The target was a DUF4437 domain-containing protein from Flavobacteriaceae, possibly just one domain of it: MSSCASYTKKINTHGETAIILPVKELEWTTAFDGFPIKFASANGSTFETAHGNFGKFPGGENFITPEHTHSNSYQAVVISGTMINPMGDEDSKKAKRMRPGSYWYVPANQAHTTGCVSEEPCVFYSYQSAGFDFTPTKK

The starting binder was a nanobody, numbered here sequentially rather than by an antibody scheme: EVQLVESGGGLVQPGRSLTLSCAASGFTFRSYAMGWYRQAPGKQRELVAAIFLTLEFDADSVKGRFTISRDNAKNSIYLQMNSLRPEDTALYYCAARRFGYPSPYWGQGTQVTVSS

The two are predicted to dock like this:
């Protein structure tokens, strides 16, 4: 019997059990106090397996990630706010503005940024068929 | 059995530099947020610097003076502390937090004393 198991939540796996998560039951977490991005798991294990996550970026700051790649492709849908996803050297001022309902897909190893350009926070849902990683493309 | 072992603390004069190291074992290093915290006598433990994946954050009190870095091949993080001041005197802790889980793992700490 391990007391450590009580602190390690099991992420629902795909398969035998339905997952029903009203918005108020999402468990938002962050990497550390003051980190601007929050996530809430829907299914799977974000860093190890296929997974679905909600992401939240702060509003009113024009927050944009560093340029980066992922080892695995992913797709996402905007839930709230207005987001951008400049690819490669695309100017963020010219990137398409994506209002709620918008979709995006990023191939593996594609350099890009992701940003929130609205006053309200941006929320999105993403699915990735393997574990998440984040590799900056600047030295 | 997560283990975090800090090293590199010591007594130094104001204006000098130190590098702290934290070696980690017992978990999949790249999936954790890593950080340096400090606790001065009579004060609460405070975040000094953190790194998640490759995104870095510094507390305002150390901005421009301290730099966190991460070496995934060595399962280690470092804190380069430049232009040390007496108010930086504290017990410095390495912390590891798996994203989405409630509590970090803590090291035992390494003392940094800045005094003439």

The site was largely aromatic and built mostly from loops. The binder's CDR2 covered much of it, with Ala50, Phe52 and Phe57 around target Phe32 and Phe35, and Leu53 against target Phe132 and Phe134. From CDR3, Phe99 lay against target Phe39 and Phe47, while Arg98 formed a salt bridge with target Glu48. All structures and effects described here were computed, and none was measured experimentally. Each mutant carried replacements in the binder and was compared with the baseline, the best design up to that point.

Ser31 to Thr with Leu53 to Phe scored level with the starting baseline. Thr31, in CDR1, touched target Phe47 as serine had. Phe53 kept target Phe132 and Phe134 and added Asp133, but binder Phe57 lost target Phe35 and Pro36, so gains and losses may have cancelled.

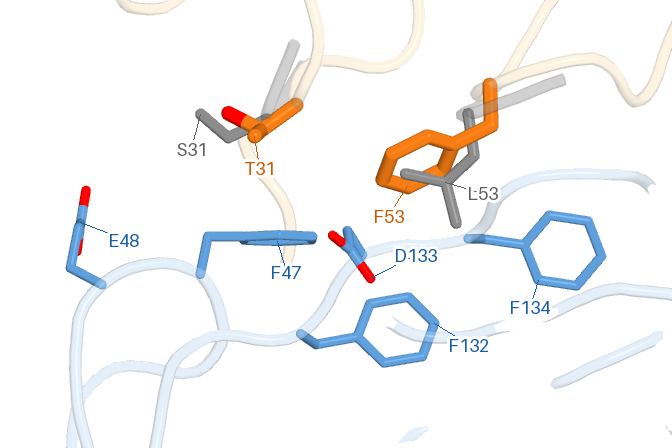
Leu53 to Phe and Ser31 to Thr, with old side chains in gray, new ones in orange, and target residues including Phe47, Phe132 and Phe134 in blue. The close-ups each come from a single predicted structure, whose polar contacts are dashed; only those that persist from model to model count as bonds in the text.

Ser31 to Asp with Phe99 to Tyr was expected to leave affinity about unchanged. Asp31 still met target Phe47, and Tyr99 retained target Ala31, Phe39 and Phe47 while losing Thr30. The added polarity seemed to be tolerated without finding a new partner.

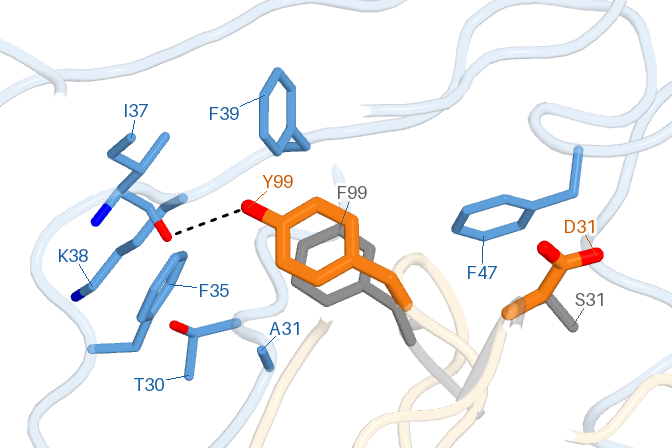
Phe99 to Tyr and Ser31 to Asp, with target Ala31, Phe39 and Phe47.

Leu53 to Phe with Arg97 to Tyr also scored alongside the baseline. Phe53 extended to target Pro136, and Tyr97 in CDR3 rested on target Ala31 and Phe32, which arginine had only grazed. However, the neighboring salt bridge to target Glu48 disappeared, perhaps offsetting the extra packing.

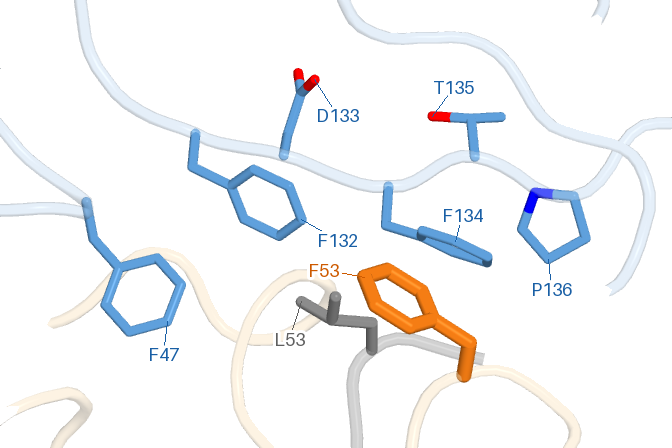
Leu53 to Phe, with target Phe132, Phe134 and Pro136.

Phe52 to Ile with Gly100 to Tyr was expected to hurt. Phe52 had sat among target Ala31, Phe35 and Phe47, while Gly100 in CDR3 had just brushed target Thr29. The mutant could not be placed reliably, so its contacts were unknown. A branched isoleucine may fill an aromatic cluster less well than a flat ring, but either replacement could have been responsible.

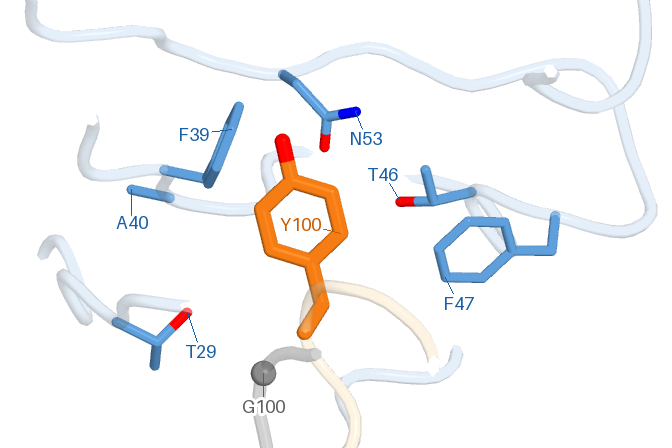
Gly100 to Tyr, with target Thr29, Phe39 and Phe47.

Arg30 to Ser made no appreciable difference to the score. Neither side chain at this CDR1 position held a consistent contact with the target in this comparison.

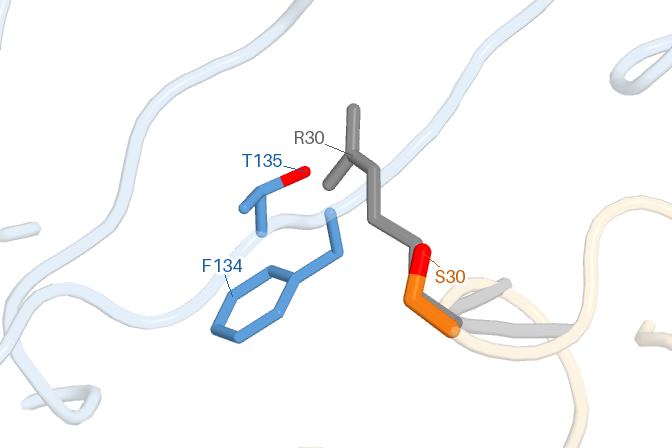
Arg30 to Ser near target Phe134 and Thr135, with the old binder laid onto the new pose.

Ala33 to Tyr with Phe52 to Ile scored far below the baseline. The methyl group of Ala33, in CDR1, had fitted against target Ala31 and Phe32, and no dependable binding arrangement emerged for the mutant. Tyrosine may have crowded that spot, compounding any cost of losing the Phe52 ring.

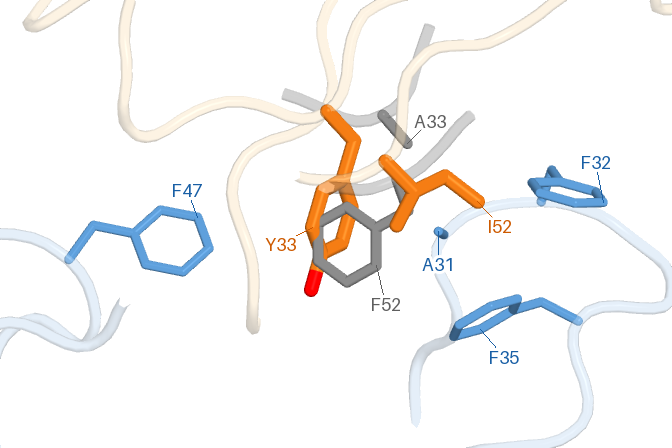
Phe52 to Ile and Ala33 to Tyr, with target Ala31, Phe32, Phe35 and Phe47.

Ala50 to Leu with Phe52 to Glu was expected to reduce affinity sharply. Again the mutant's placement was uncertain. Leucine added bulk where alanine had met target Phe32, and glutamate put a charge where a ring had met target Phe35 and Phe47. Burying a carboxylate without a partner is generally costly, so both were plausible culprits.

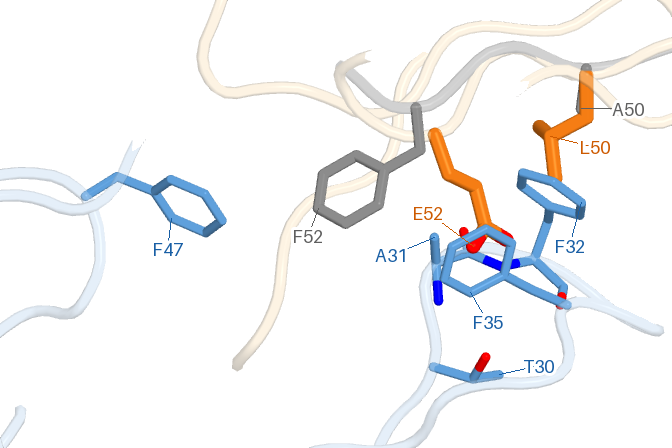
Phe52 to Glu and Ala50 to Leu near target Phe32, Phe35 and Phe47, with the mutant laid onto the earlier design's pose.

Ala33 to Phe with Ala50 to Gln was greatly inferior by the score. Both alanines had touched target Phe32, and enlarging them left no trustworthy model of the complex even with binder Phe52 intact. This suggested that the target's ring needed the room left by at least one of these small side chains.

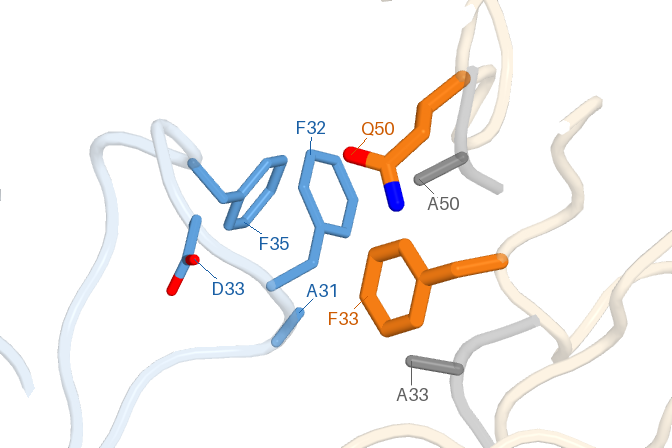
Ala33 to Phe and Ala50 to Gln, with target Ala31, Phe32 and Asp33.

Thr54 to Gly scored above the starting design and became the baseline. Threonine in CDR2 had leaned on target Pro136, whereas glycine only skimmed target Pro66, Phe134 and Pro136. Binder Leu53 gained target Phe35, while binder Phe57 lost target Phe35 and Pro36. These contacts did not clearly explain the gain, although glycine's backbone freedom may have let the loop settle more comfortably.

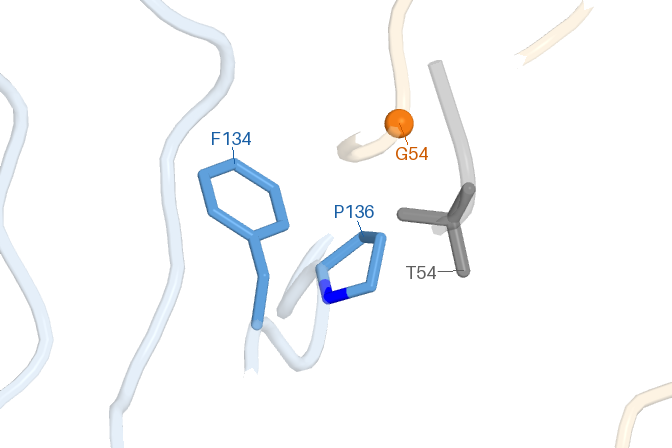
Thr54 to Gly, with target Phe134 and Pro136.

Ser31 to Thr with Gly100 to Phe was expected to enhance affinity, and both were carried forward. Thr31 simply kept target Phe47. Where glycine had hardly reached target Thr29, Phe100 spread across target Thr29, Phe39, Ala40, Ser41, Thr46 and Phe47. Covering this surface was a plausible source of the gain, though neither replacement was tested alone.

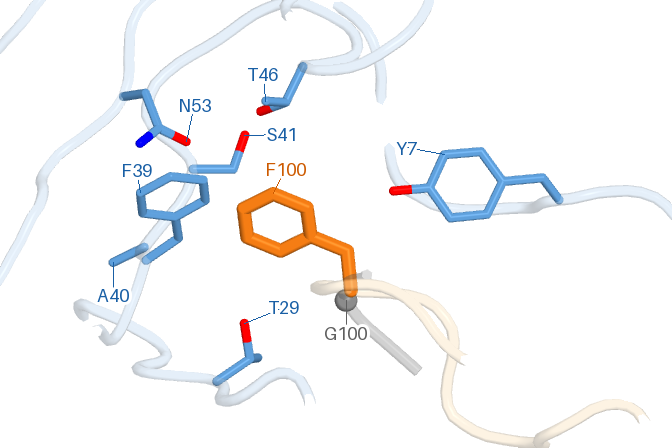
Gly100 to Phe, with target Thr29, Phe39, Ala40, Ser41 and Thr46.

Gly54 to Tyr with Arg98 to Leu was expected to hurt badly. Leu98 stayed against target Phe47 but could not pair with target Glu48. Tyr54 pressed on target Phe134 and Pro136, while binder Leu53 and Phe99 lost target Phe35. A salt bridge that binder Arg30 made with target Asp133 in this baseline also vanished. Lost charge pairing, a less flexible CDR2, or both could have caused the drop.

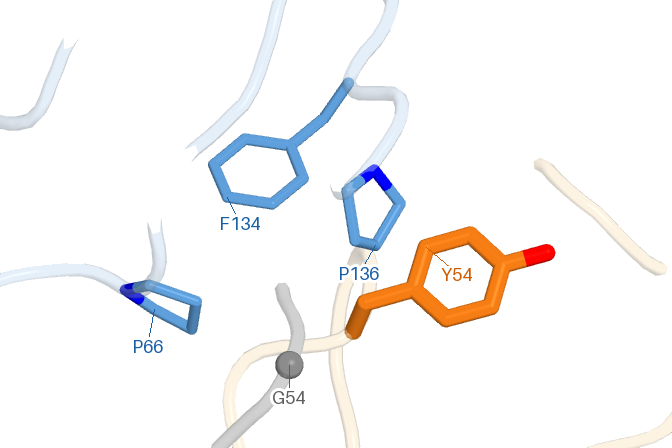
Gly54 to Tyr, with target Pro66, Phe134 and Pro136.

Ser103 to Thr was neutral by the score and was not kept. This CDR3 position had no persistent target contact before or after, so the extra methyl probably had nothing to engage.

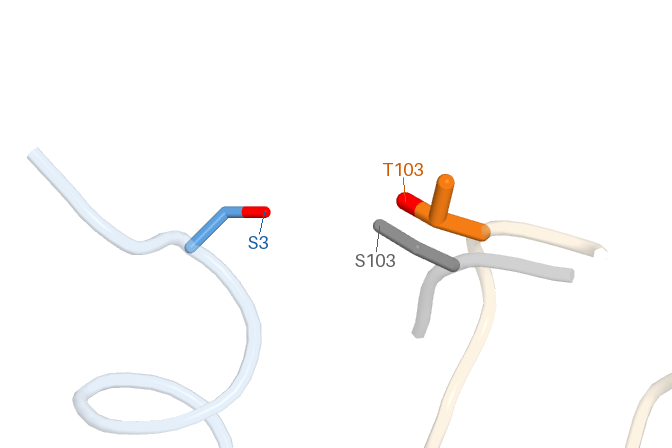
Ser103 to Thr, with target Ser3.

Phe99 to Leu with Phe100 to Gly scored about the same as the baseline, which stayed in place. Leu99 retained target Thr30, Ala31, Phe39 and Phe47 but gave up Thr29, Phe35, Ile37 and Lys38, and Gly100 surrendered nearly all of its ring's packing. The contacts did not explain why this cost so little. One possibility was that a benefit from leucine masked a loss from glycine.

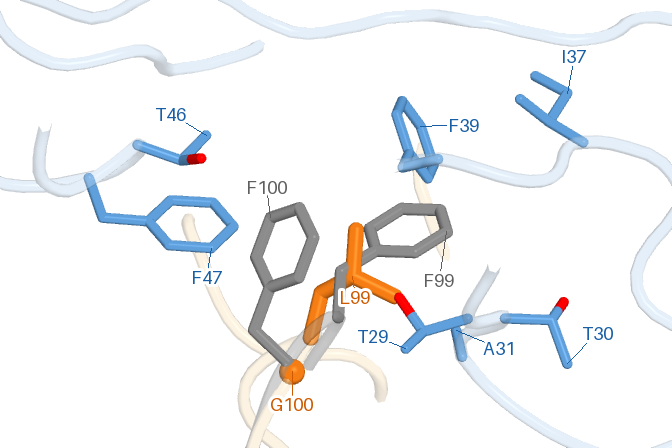
Phe99 to Leu and Phe100 to Gly, with target Thr29, Thr30, Phe39 and Phe47.

Leu55 to Ile was expected neither to help nor to hurt, and leucine was retained. Both isomers lay against target Phe35, Pro36, Phe63 and Pro66, with isoleucine also reaching Ile37. This hydrophobic patch opposite CDR2 apparently accepted either shape.

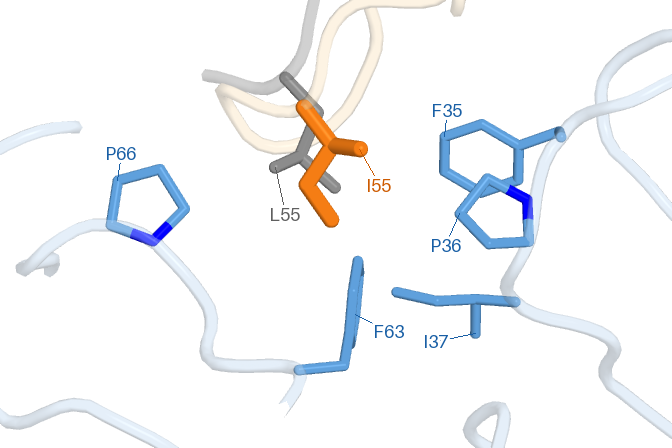
Leu55 to Ile, with target Phe35, Pro36, Ile37, Phe63 and Pro66.

Phe57 to Tyr with Phe99 to Leu was superior by the score, and both entered the baseline. Tyr57 kept target Phe32 while releasing Gly34, Phe35 and Pro36, and Leu99 narrowed its footprint to target Thr30, Phe39 and Phe47. Meanwhile, binder Arg97 gained a hydrogen bond to the backbone of target Thr30, and binder Phe100 reached target Asn53. The smaller leucine may have let its neighbors approach more closely, but its effect could not be separated from that of Tyr57.

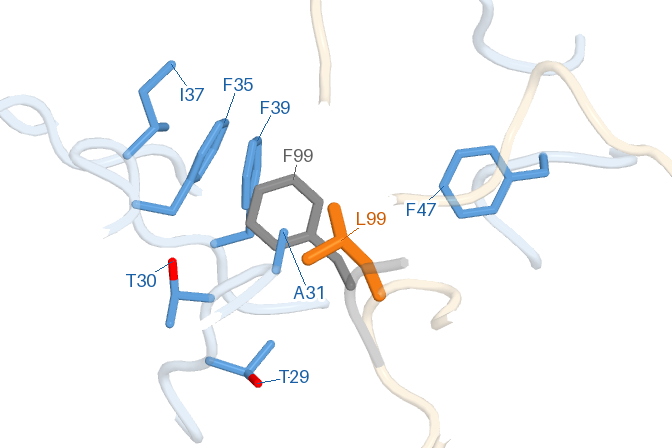
Phe99 to Leu, with target Thr30, Phe39 and Phe47.

That mutant was the best design overall, carrying Thr31, Gly54, Tyr57, Leu99 and Phe100. It scored far above the start, and its interface was predicted with moderate confidence. Its sequence was: EVQLVESGGGLVQPGRSLTLSCAASGFTFRTYAMGWYRQAPGKQRELVAAIFLGLEYDADSVKGRFTISRDNAKNSIYLQMNSLRPEDTALYYCAARRLFYPSPYWGQGTQVTVSS

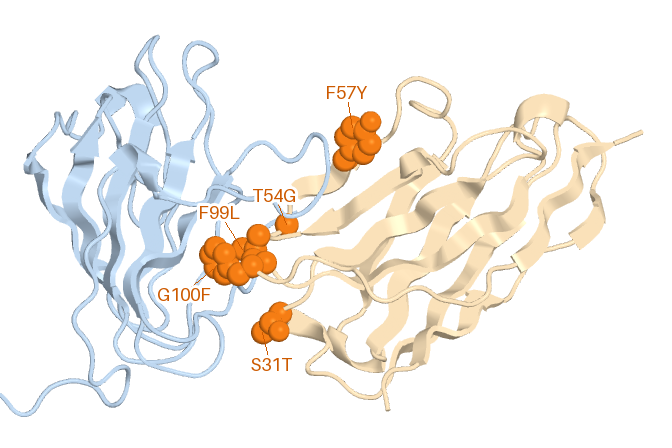
The whole final complex, with the target in pale blue, the binder in pale orange and side chains that differ from the start as orange spheres.

The predictions favored a binder that covered this target's phenylalanines with fitted hydrophobic side chains. In CDR2, that meant Phe52 and an aromatic residue at 57 around target Phe32 and Phe35, nonpolar residues at 53 and 55, and glycine at 54. In CDR3, it meant Leu99 and Phe100 around target Phe39, supported by Arg97 bonding to the target backbone and Arg98 pairing with target Glu48. The replacements tried at binder positions 30 and 103 mattered little, and position 31 accepted several small polar residues. The warnings all came from paired replacements, but the predictions argued against enlarging binder Ala33 or Ala50 beside target Phe32, removing the ring at 52, or combining bulk at 54 with loss of the charge at 98.